Interviewer: What is the target?

Designer: An ArsR family transcriptional regulator from Sulfolobaceae. The site of interest spans strands, a loop and part of a helix.

Interviewer: The binder is a nanobody, numbered sequentially along its chain rather than by an antibody scheme.

Target: MSDDLKKIIELLNNPVLSNSSRLGILISLYILGKTTFAELQKSTEIPKSSLHMHLQILEENGLVTVKKIPTLSGPRTIVQITEKGVEEIKKYINVIRDIKI

Starting binder: QVQLVEYGGGSVQAGGYLRLSCVASGSVFGIIVTGWYRQAPGKERELVASITSLGSTRYADSVKGRFTISRDNAKNTVYLQMNSLKPEDTAVYYCAAQKISDPGYIYWGQGTQVTVSS

Computed backbone of the complex, before any changes:
């Protein structure tokens, strides 16, 4: 098995990020850094209950933080990628970039 | 940094109407909520209306049914349509905004005077 193929298979076997929704959420947060739950739902079009579940799993694995903050129009839920989350996404980017095709 | 500038203040007789504009400039990406506050002489500043980046609105009880907040994202502008104005609406009206990057910090405009005469 080529080294490139072995690296790809390791990424696919990640129990947290092999889910396409959670990978997409984490990539979106990598680009944005911080966002509200409402903006993330709009951007990803993931149903609200599913998005709550995916964020809980990501937070339990230390990849994101989920916090309520006060605003002018009441409390809002803020979602932010962690440094561990950034490191995990960079693994995907490095594998893709290093593939010789 | 965001700069907020209010337009549309002035004097009007009771029962009249005004439309305020709040134009945001500078680093406007990441504004999550914009609102209008007012402060009458001798009173504390109070929330009048707010609108989120997704269009959700909130109003003080004293202005419900008379005031409408709206947003034009292309112009980075938030409006306050004030109908059926009363002398007790006389105040300096301030635009305020919060960004996702530092949600504890509130950006304020300089304010615009609204005077409603009986």
């Amino acid at each position: 098995m080529s080294d490139d193929l072995k690296k790809i298979i390791e990424l696919l076997n990640n129990p947290v990020l092999s889910n396409s929704s959670r990978l997409g959420i984490l990539i979106s947060l990598y680009i944005l850094g911080k966002t509200t739950f409402a903006e993330l739902q709009k951007s990803t079009e993931i149903p609200k209950s599913s998005l709550h579940m995916h964020l809980q799993i990501l937070e339990e694995n230390g990849l994101v933080t989920v916090k309520k903050i006060p605003t002018l129009s009441g409390p809002r839920t803020i979602v932010q990628i962690t440094e561990k989350g950034v490191e995990e996404i960079k693994k995907y980017i490095n594998v893709i970039r290093d593939i010789k095709i | 940094q965001v700069q907020l500038v209010e337009y549309g203040g002035g004097s009007v007789q009771a029962g009249g109407y005004l439309r305020l504009s709040c134009v945001a400039s500078g680093s406007v990406f990441g504004i999550i909520v914009t609102g209008w506050y007012r402060q009458a002489p001798g009173k504390e500043r109070e929330l009048v209306a707010s609108i989120t980046s997704l269009g959700s609105t909130r109003y003080a009880d004293s202005v419900k049914g008379r005031f409408t907040i709206s947003r034009d994202n292309a112009k980075n502008t938030v409006y306050l349509q004030m109908n059926s104005l009363k002398p007790e609406d006389t105040a300096v009206y301030y635009c305020a905004a919060q960004k996702i990057s530092d949600p504890g910090y509130i950006y304020w405009g300089q304010g615009t005077q609204v005077t409603v005469s009986s």

Designer: All structures and outcomes here are computed, not measured. Each mutant is compared with the reference, the best design so far.

Interviewer: The starting binder has no reliable pose, so no contacts can be assigned. Is it expected to keep, gain or lose binding with Ser53Val in CDR2 and Ile106Pro in CDR3?

Designer: Likely to keep about the same predicted binding. Val53 rests against target Ile27 and Ile31, while Pro106 finds no lasting partner. That greasy contact brings no evident benefit, so neither edit stays.

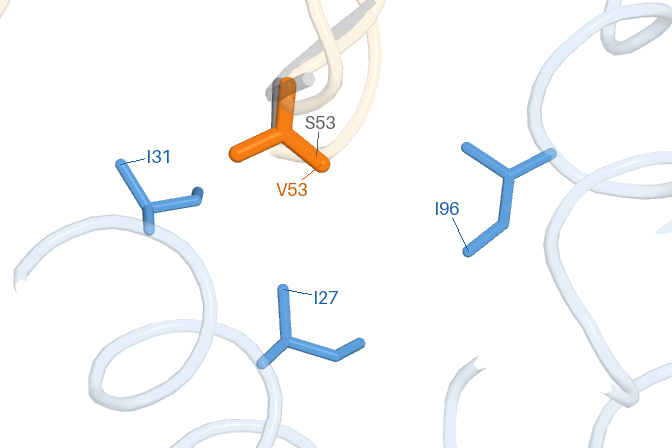
Ser53Val near target Ile27, Ile31 and Ile96, with the old binder laid onto the new pose (old side chain gray, new orange, target blue). In every panel, a dashed line is a polar contact in that particular model; the text goes by what most predictions agree on, which may be fewer bonds.

Interviewer: From that same undocked start, how do Ser56Asp in CDR2 and Pro103Val in CDR3 change binding?

Designer: They boost predicted binding, and this becomes the reference. Val103 packs against target Ile69, a natural hydrophobic pairing, while Asp56 has no consistent contact. Valine is the tempting explanation, but the edits come together.

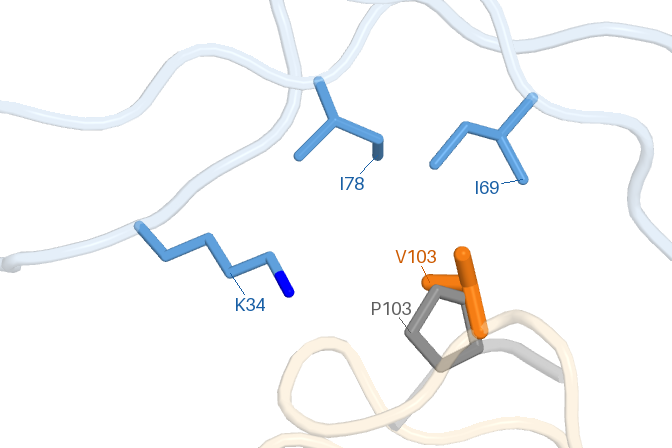
Pro103Val with target Lys34, Ile69 and Ile78.

Interviewer: Binder Arg58 lies against target Ser73 and hydrogen-bonds to its backbone. Binder Ile100 packs against target Lys34, Thr35 and Ile78, with a backbone hydrogen bond to Lys34. What consequence do Arg58Leu and Ile100Tyr have?

Designer: Predicted binding becomes much weaker, with no dependable pose. Leucine's side chain cannot donate a hydrogen bond, and tyrosine may be too bulky against the strands. Either could be responsible.

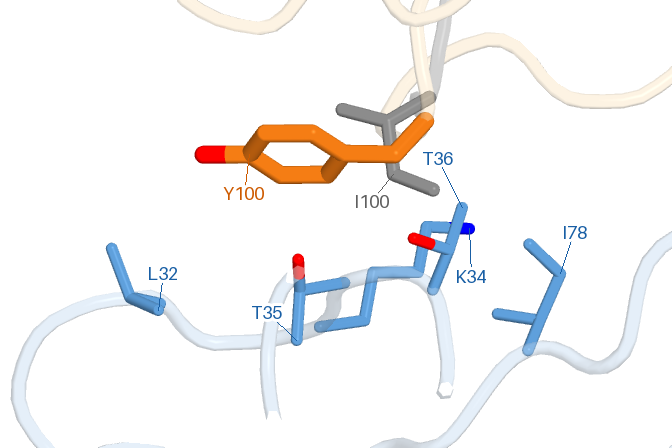
Ile100Tyr with target Leu32, Lys34, Thr35, Thr36 and Ile78.

Interviewer: Gln98 in CDR3 packs against target Thr71 and Leu72 and hydrogen-bonds to the Leu72 backbone. Judge Gln98Asn: does binding drop?

Designer: No, it climbs in the prediction, and Asn98 joins the reference. The contacts are the same, so they don't explain the gain. Perhaps the shorter amide makes its bond with less flexibility to give up.

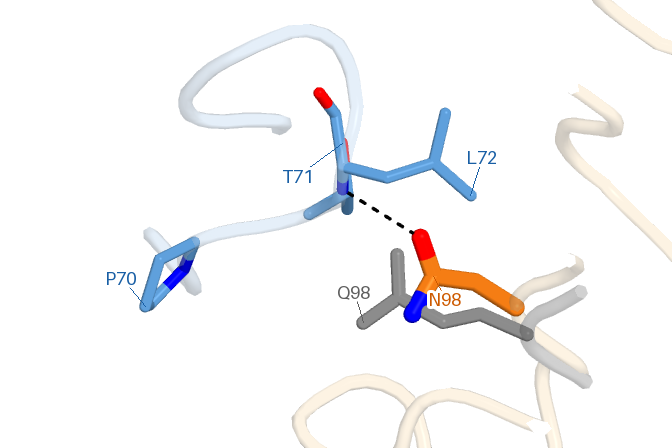
Gln98Asn with target Pro70, Thr71 and Leu72.

Interviewer: Gly104 in CDR3 only grazes target Ile69 and Pro70. Should Gly104Val keep, gain or lose binding?

Designer: It is predicted to lose a great deal, and no credible pose remains. Valine restricts the backbone more than glycine, which might matter in this particular design, but such faint contacts establish no cause.

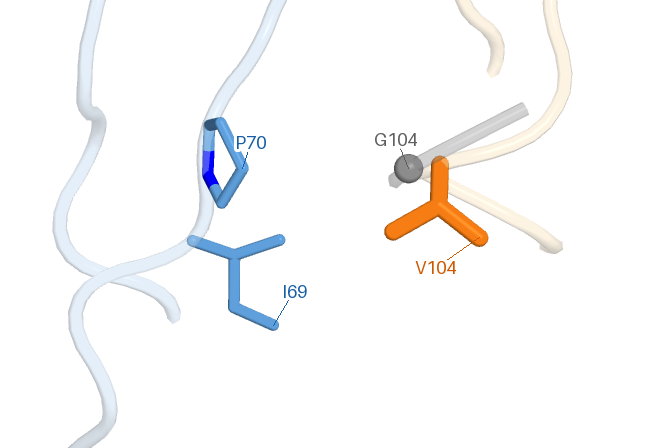
Gly104Val with target Ile69 and Pro70.

Interviewer: Binder Leu54 sits against Ala38, Glu39 and Lys42 on the target helix, and binder Arg58 bonds to the target Ser73 backbone. How do Leu54Ile and Arg58Lys change binding?

Designer: They boost modelled binding, and both are carried forward. Ile54 covers the same helix residues, and Lys58 keeps the bond despite a like charge nearby, target Arg76. Binder Val33 and Ser53 now pack against target Thr71 and Glu39, respectively. Binder Ile100 loses its bond to target Lys34, and binder Val103 its contact with target Ile78. The binder seems to settle differently, and neither edit can claim sole credit.

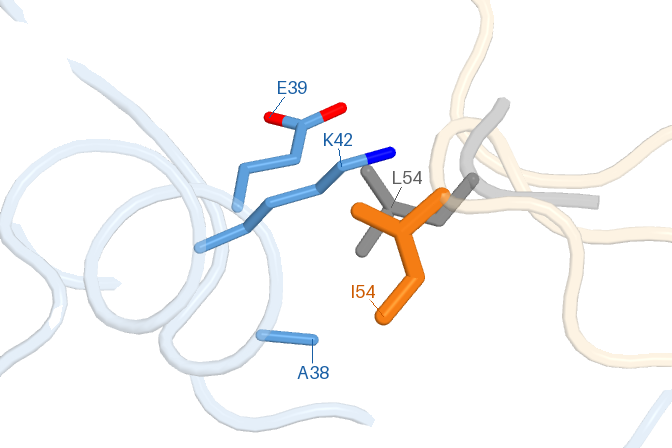
Leu54Ile with target Ala38, Glu39 and Lys42.

Interviewer: Gly35 in CDR1 just brushes target Leu72. What consequence does Gly35Tyr have?

Designer: Computed binding becomes far weaker, and the binder has no convincing placement. The glycine probably leaves room for the target loop, room that a ring would fill.

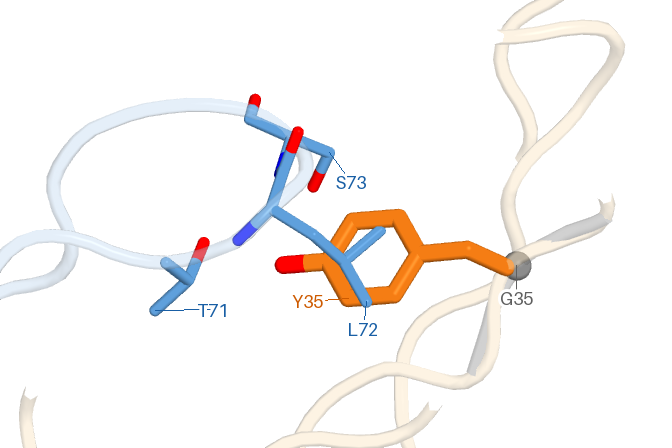
Gly35Tyr laid onto the earlier pose, with target Thr71, Leu72 and Ser73.

Interviewer: Binder Gly104 now grazes only target Pro70, and binder Tyr105 has no stable contact. Judge Gly104Val with Tyr105Arg: does binding drop?

Designer: No, it holds about steady in the model, so the reference stays. Val104 brushes target Ile69 and Pro70, and Arg105 has no regular partner. Binder Tyr37 gains a hydrogen bond to the target Leu72 backbone, while binder Leu47 packs against target Ser73 and binder Ser50 bonds to it. Binder Val33 leaves target Thr71, and binder Lys58 is no longer near target Arg76. Valine at 104 is evidently tolerable in some surroundings.

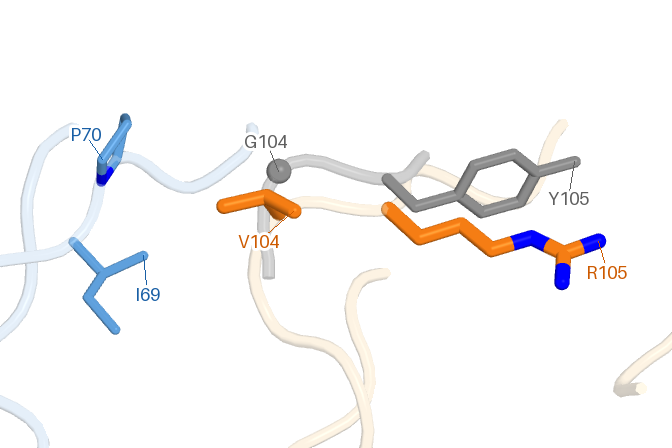
Gly104Val and Tyr105Arg with target Ile69 and Pro70.

Interviewer: Binder Ile106 lightly touches target Leu72, as Gly104 does target Pro70. Is Gly104Val with Ile106Thr expected to keep, gain or lose binding?

Designer: Likely to gain, and it becomes the reference. Val104 skims target Ile69 and Pro70, and Thr106 skims Leu72. Binder Tyr37, Leu47 and Ser50 engage the target loop as in the previous mutant. The Val33 contact and the like-charge pairing go again, as does binder Ser53's packing against target Glu39. Such similar contacts don't explain the different outcome, though a polar threonine may suit a mostly exposed position.

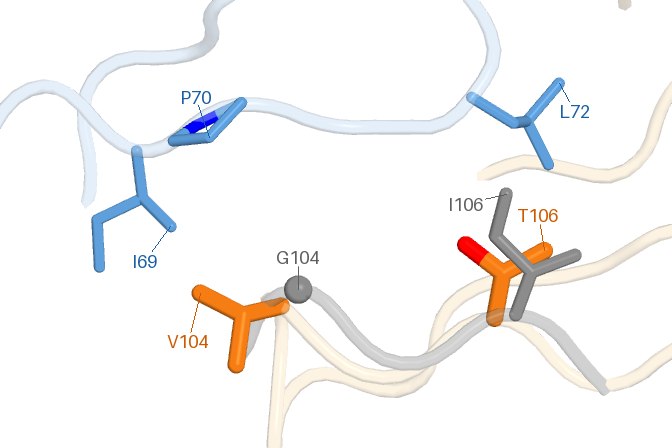
Gly104Val and Ile106Thr with target Ile69, Pro70 and Leu72.

Interviewer: Ile32 in CDR1 packs against target Thr36, and Ala97 in CDR3 makes glancing contact with target Leu72. How do Ile32Leu and Ala97Lys change binding?

Designer: They erode predicted binding severely, leaving no trustworthy pose. A long, charged lysine beside that leucine is the likelier culprit, but the reshaped side chain at 32 could contribute.

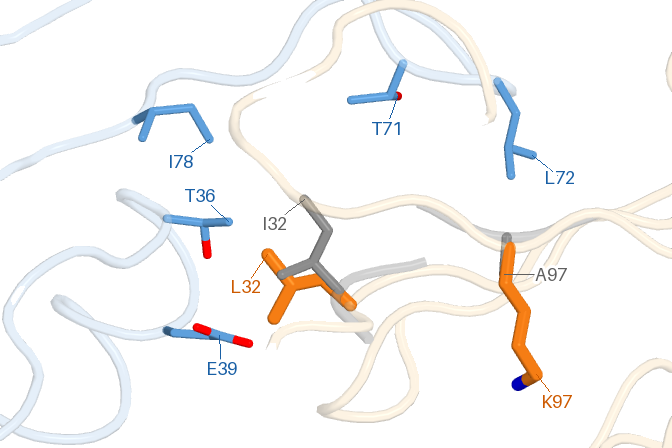
Ile32Leu and Ala97Lys laid onto the earlier pose, with target Thr36, Glu39, Thr71, Leu72 and Ile78.

Interviewer: Binder Lys58 bonds to the target Ser73 backbone. Binder Asn98 packs against target Thr71 and Leu72 and bonds to the Leu72 backbone. What consequence do the reversions Lys58Arg and Asn98Gln have?

Designer: Binding is predicted to become weaker. Both keep those contacts, and Arg58 also packs against target Ser73, though close to the positive target Arg76. The loop contacts of binder Tyr37, Leu47 and Ser50 vanish. The larger side chains may hold the loop away, consistent with the earlier gain from Asn98 alone.

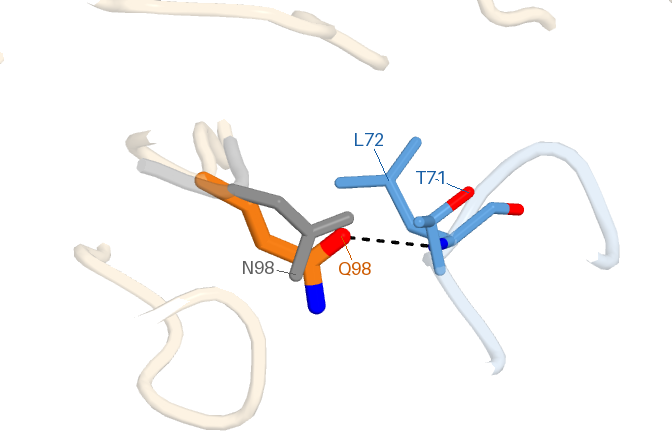
Asn98Gln with target Thr71 and Leu72.

Interviewer: Binder Ile54 packs against target Ala38, Glu39 and Lys42. Judge Ile54Tyr: does binding drop?

Designer: Yes, it drops in the prediction. Tyr54 keeps all those contacts and adds a hydrogen bond to target Thr36. Presumably the ring fits the helix less well, and the extra bond doesn't compensate.

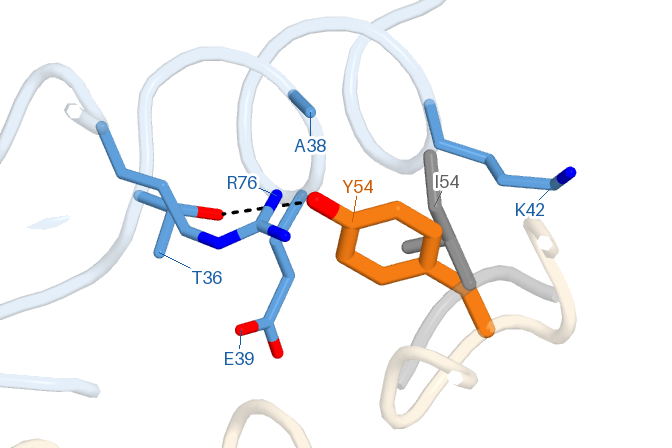
Ile54Tyr with target Thr36, Ala38, Glu39, Lys42 and Arg76.

Interviewer: With Ile54 still on that helix patch, should Ile54Gly keep, gain or lose binding?

Designer: It is expected to lose heavily, with no reliable pose. Glycine has no side chain to cover target Ala38 and the carbon stems of Glu39 and Lys42. Together with tyrosine, this suggests a need for a medium-sized aliphatic residue.

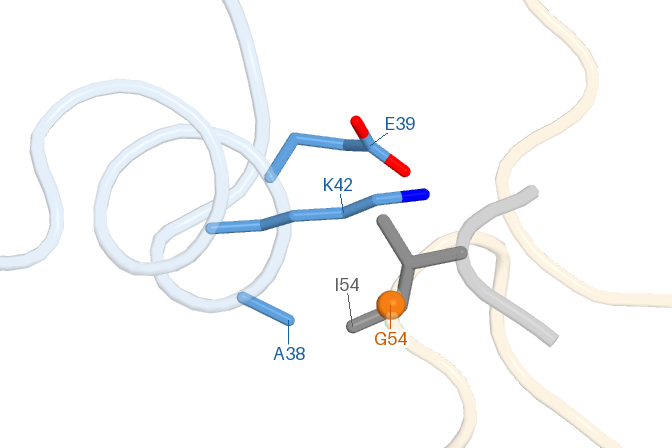
Ile54Gly with target Ala38, Glu39 and Lys42.

Interviewer: Binder Gly35 brushes target Leu72, and Thr52 in CDR2 brushes target Arg76. How do Gly35Phe and Thr52Ile change binding?

Designer: They sharply erode modelled binding, and the pose becomes uncertain. As with tyrosine, a ring at 35 probably crowds the target loop, although Ile52 may do harm of its own.

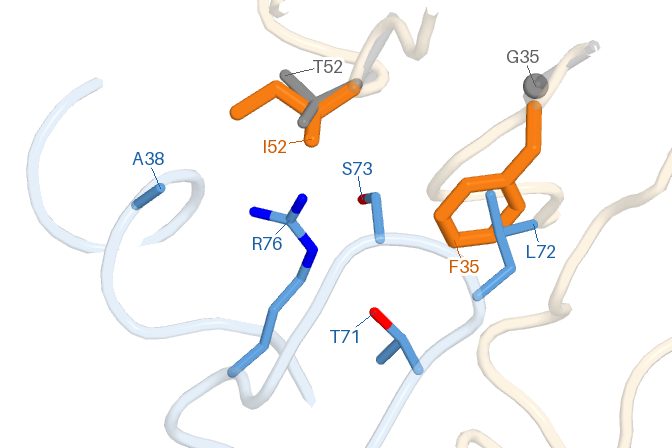
Thr52Ile and Gly35Phe laid onto the earlier pose, with target Ala38, Thr71, Leu72, Ser73 and Arg76.

Interviewer: Binder Ala96 scarcely reaches target Leu72, while binder Val103 packs against target Ile69 and Ile78. What consequence do Ala96Ile and Val103Trp have?

Designer: Predicted binding becomes far weaker, without a well-defined pose. Both edits add hydrophobic bulk where there may be no space, and their effects cannot be separated.

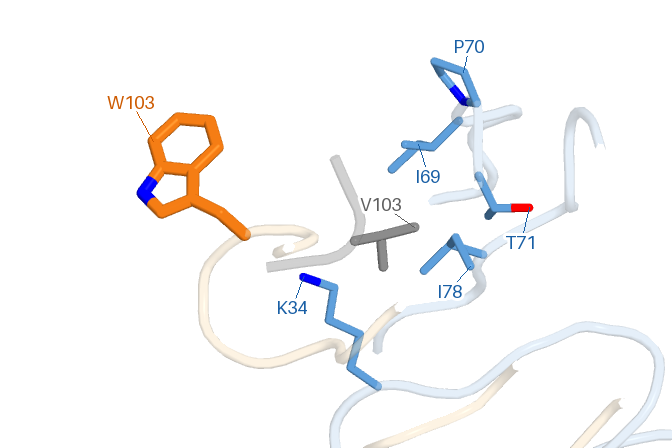
Val103Trp laid onto the earlier pose, with target Lys34, Ile69, Pro70, Thr71 and Ile78.

Interviewer: Binder Ile32 rests on target Thr36. Binder Ile100 packs against target Lys34, Thr35 and Ile78, and in this reference again has its backbone bond to Lys34. Judge Ile32Lys with Ile100Asp: does binding drop?

Designer: Yes, it is predicted to drop steeply, and no firm pose emerges. Aspartate might seem a match for target Lys34, but both edits put charge where nonpolar packing was, probably at a cost in shed water.

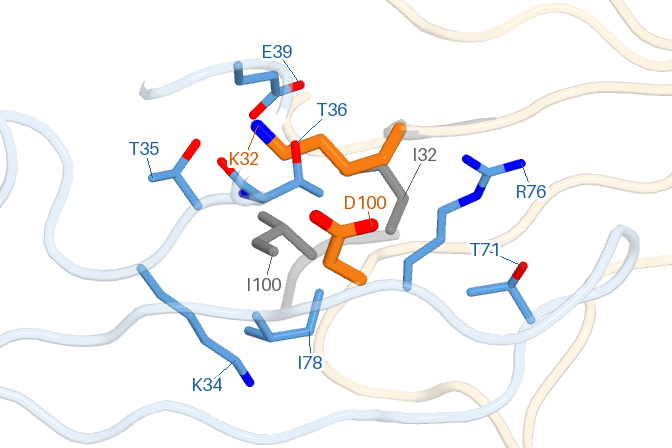
Ile100Asp and Ile32Lys laid onto the earlier pose, with target Lys34, Thr35, Thr36, Glu39, Thr71, Arg76 and Ile78.

Interviewer: Which design comes out best?

Designer: The reference carrying Leu54Ile, Ser56Asp, Arg58Lys, Gln98Asn, Pro103Val, Gly104Val and Ile106Thr. It is predicted to bind far better than the start, with moderate confidence in the interface.

Final binder: QVQLVEYGGGSVQAGGYLRLSCVASGSVFGIIVTGWYRQAPGKERELVASITSIGDTKYADSVKGRFTISRDNAKNTVYLQMNSLKPEDTAVYYCAANKISDVVYTYWGQGTQVTVSS

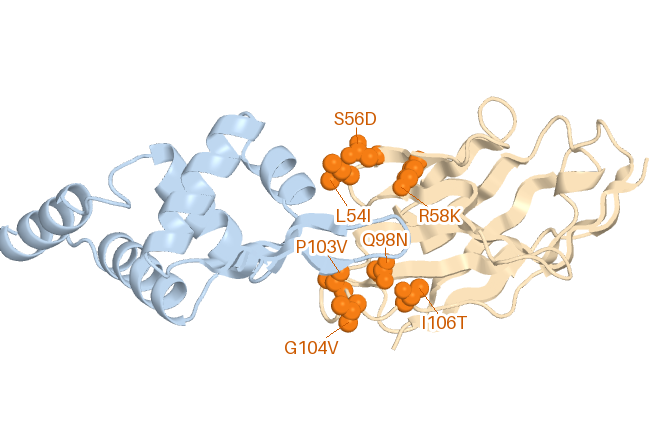
The final complex, with the target pale blue, the binder pale orange and side chains that differ from the start as orange spheres.

Interviewer: So what does this target want from a binder?

Designer: The predictions favor polar partners around its loop and compact hydrophobic residues on its strands and helix. At the loop, binder Asn98 and framework Tyr37 bond to the backbone of target Leu72, with binder Val33 packing alongside. Binder Ser50 and Lys58 bond to target Ser73, and framework Leu47 rests against it.

On the strands, binder Ile32 covers target Thr36, binder Ile100 covers target Lys34, Thr35 and Ile78, and binder Val103 covers target Ile69 and Ile78. On the helix, binder Ile54 packs against target Ala38, Glu39 and Lys42, while binder Ser53 bonds to Glu39.

The predictions argue against rings at binder position 35, and against either tyrosine or glycine at 54. Less certainly, since those edits come in pairs, they disfavor added bulk or charge at 32, 96, 97, 100 and 103. Valine at 104 depends on its surroundings. Overall, they favor side chains that fit the available space over larger ones that merely add contacts.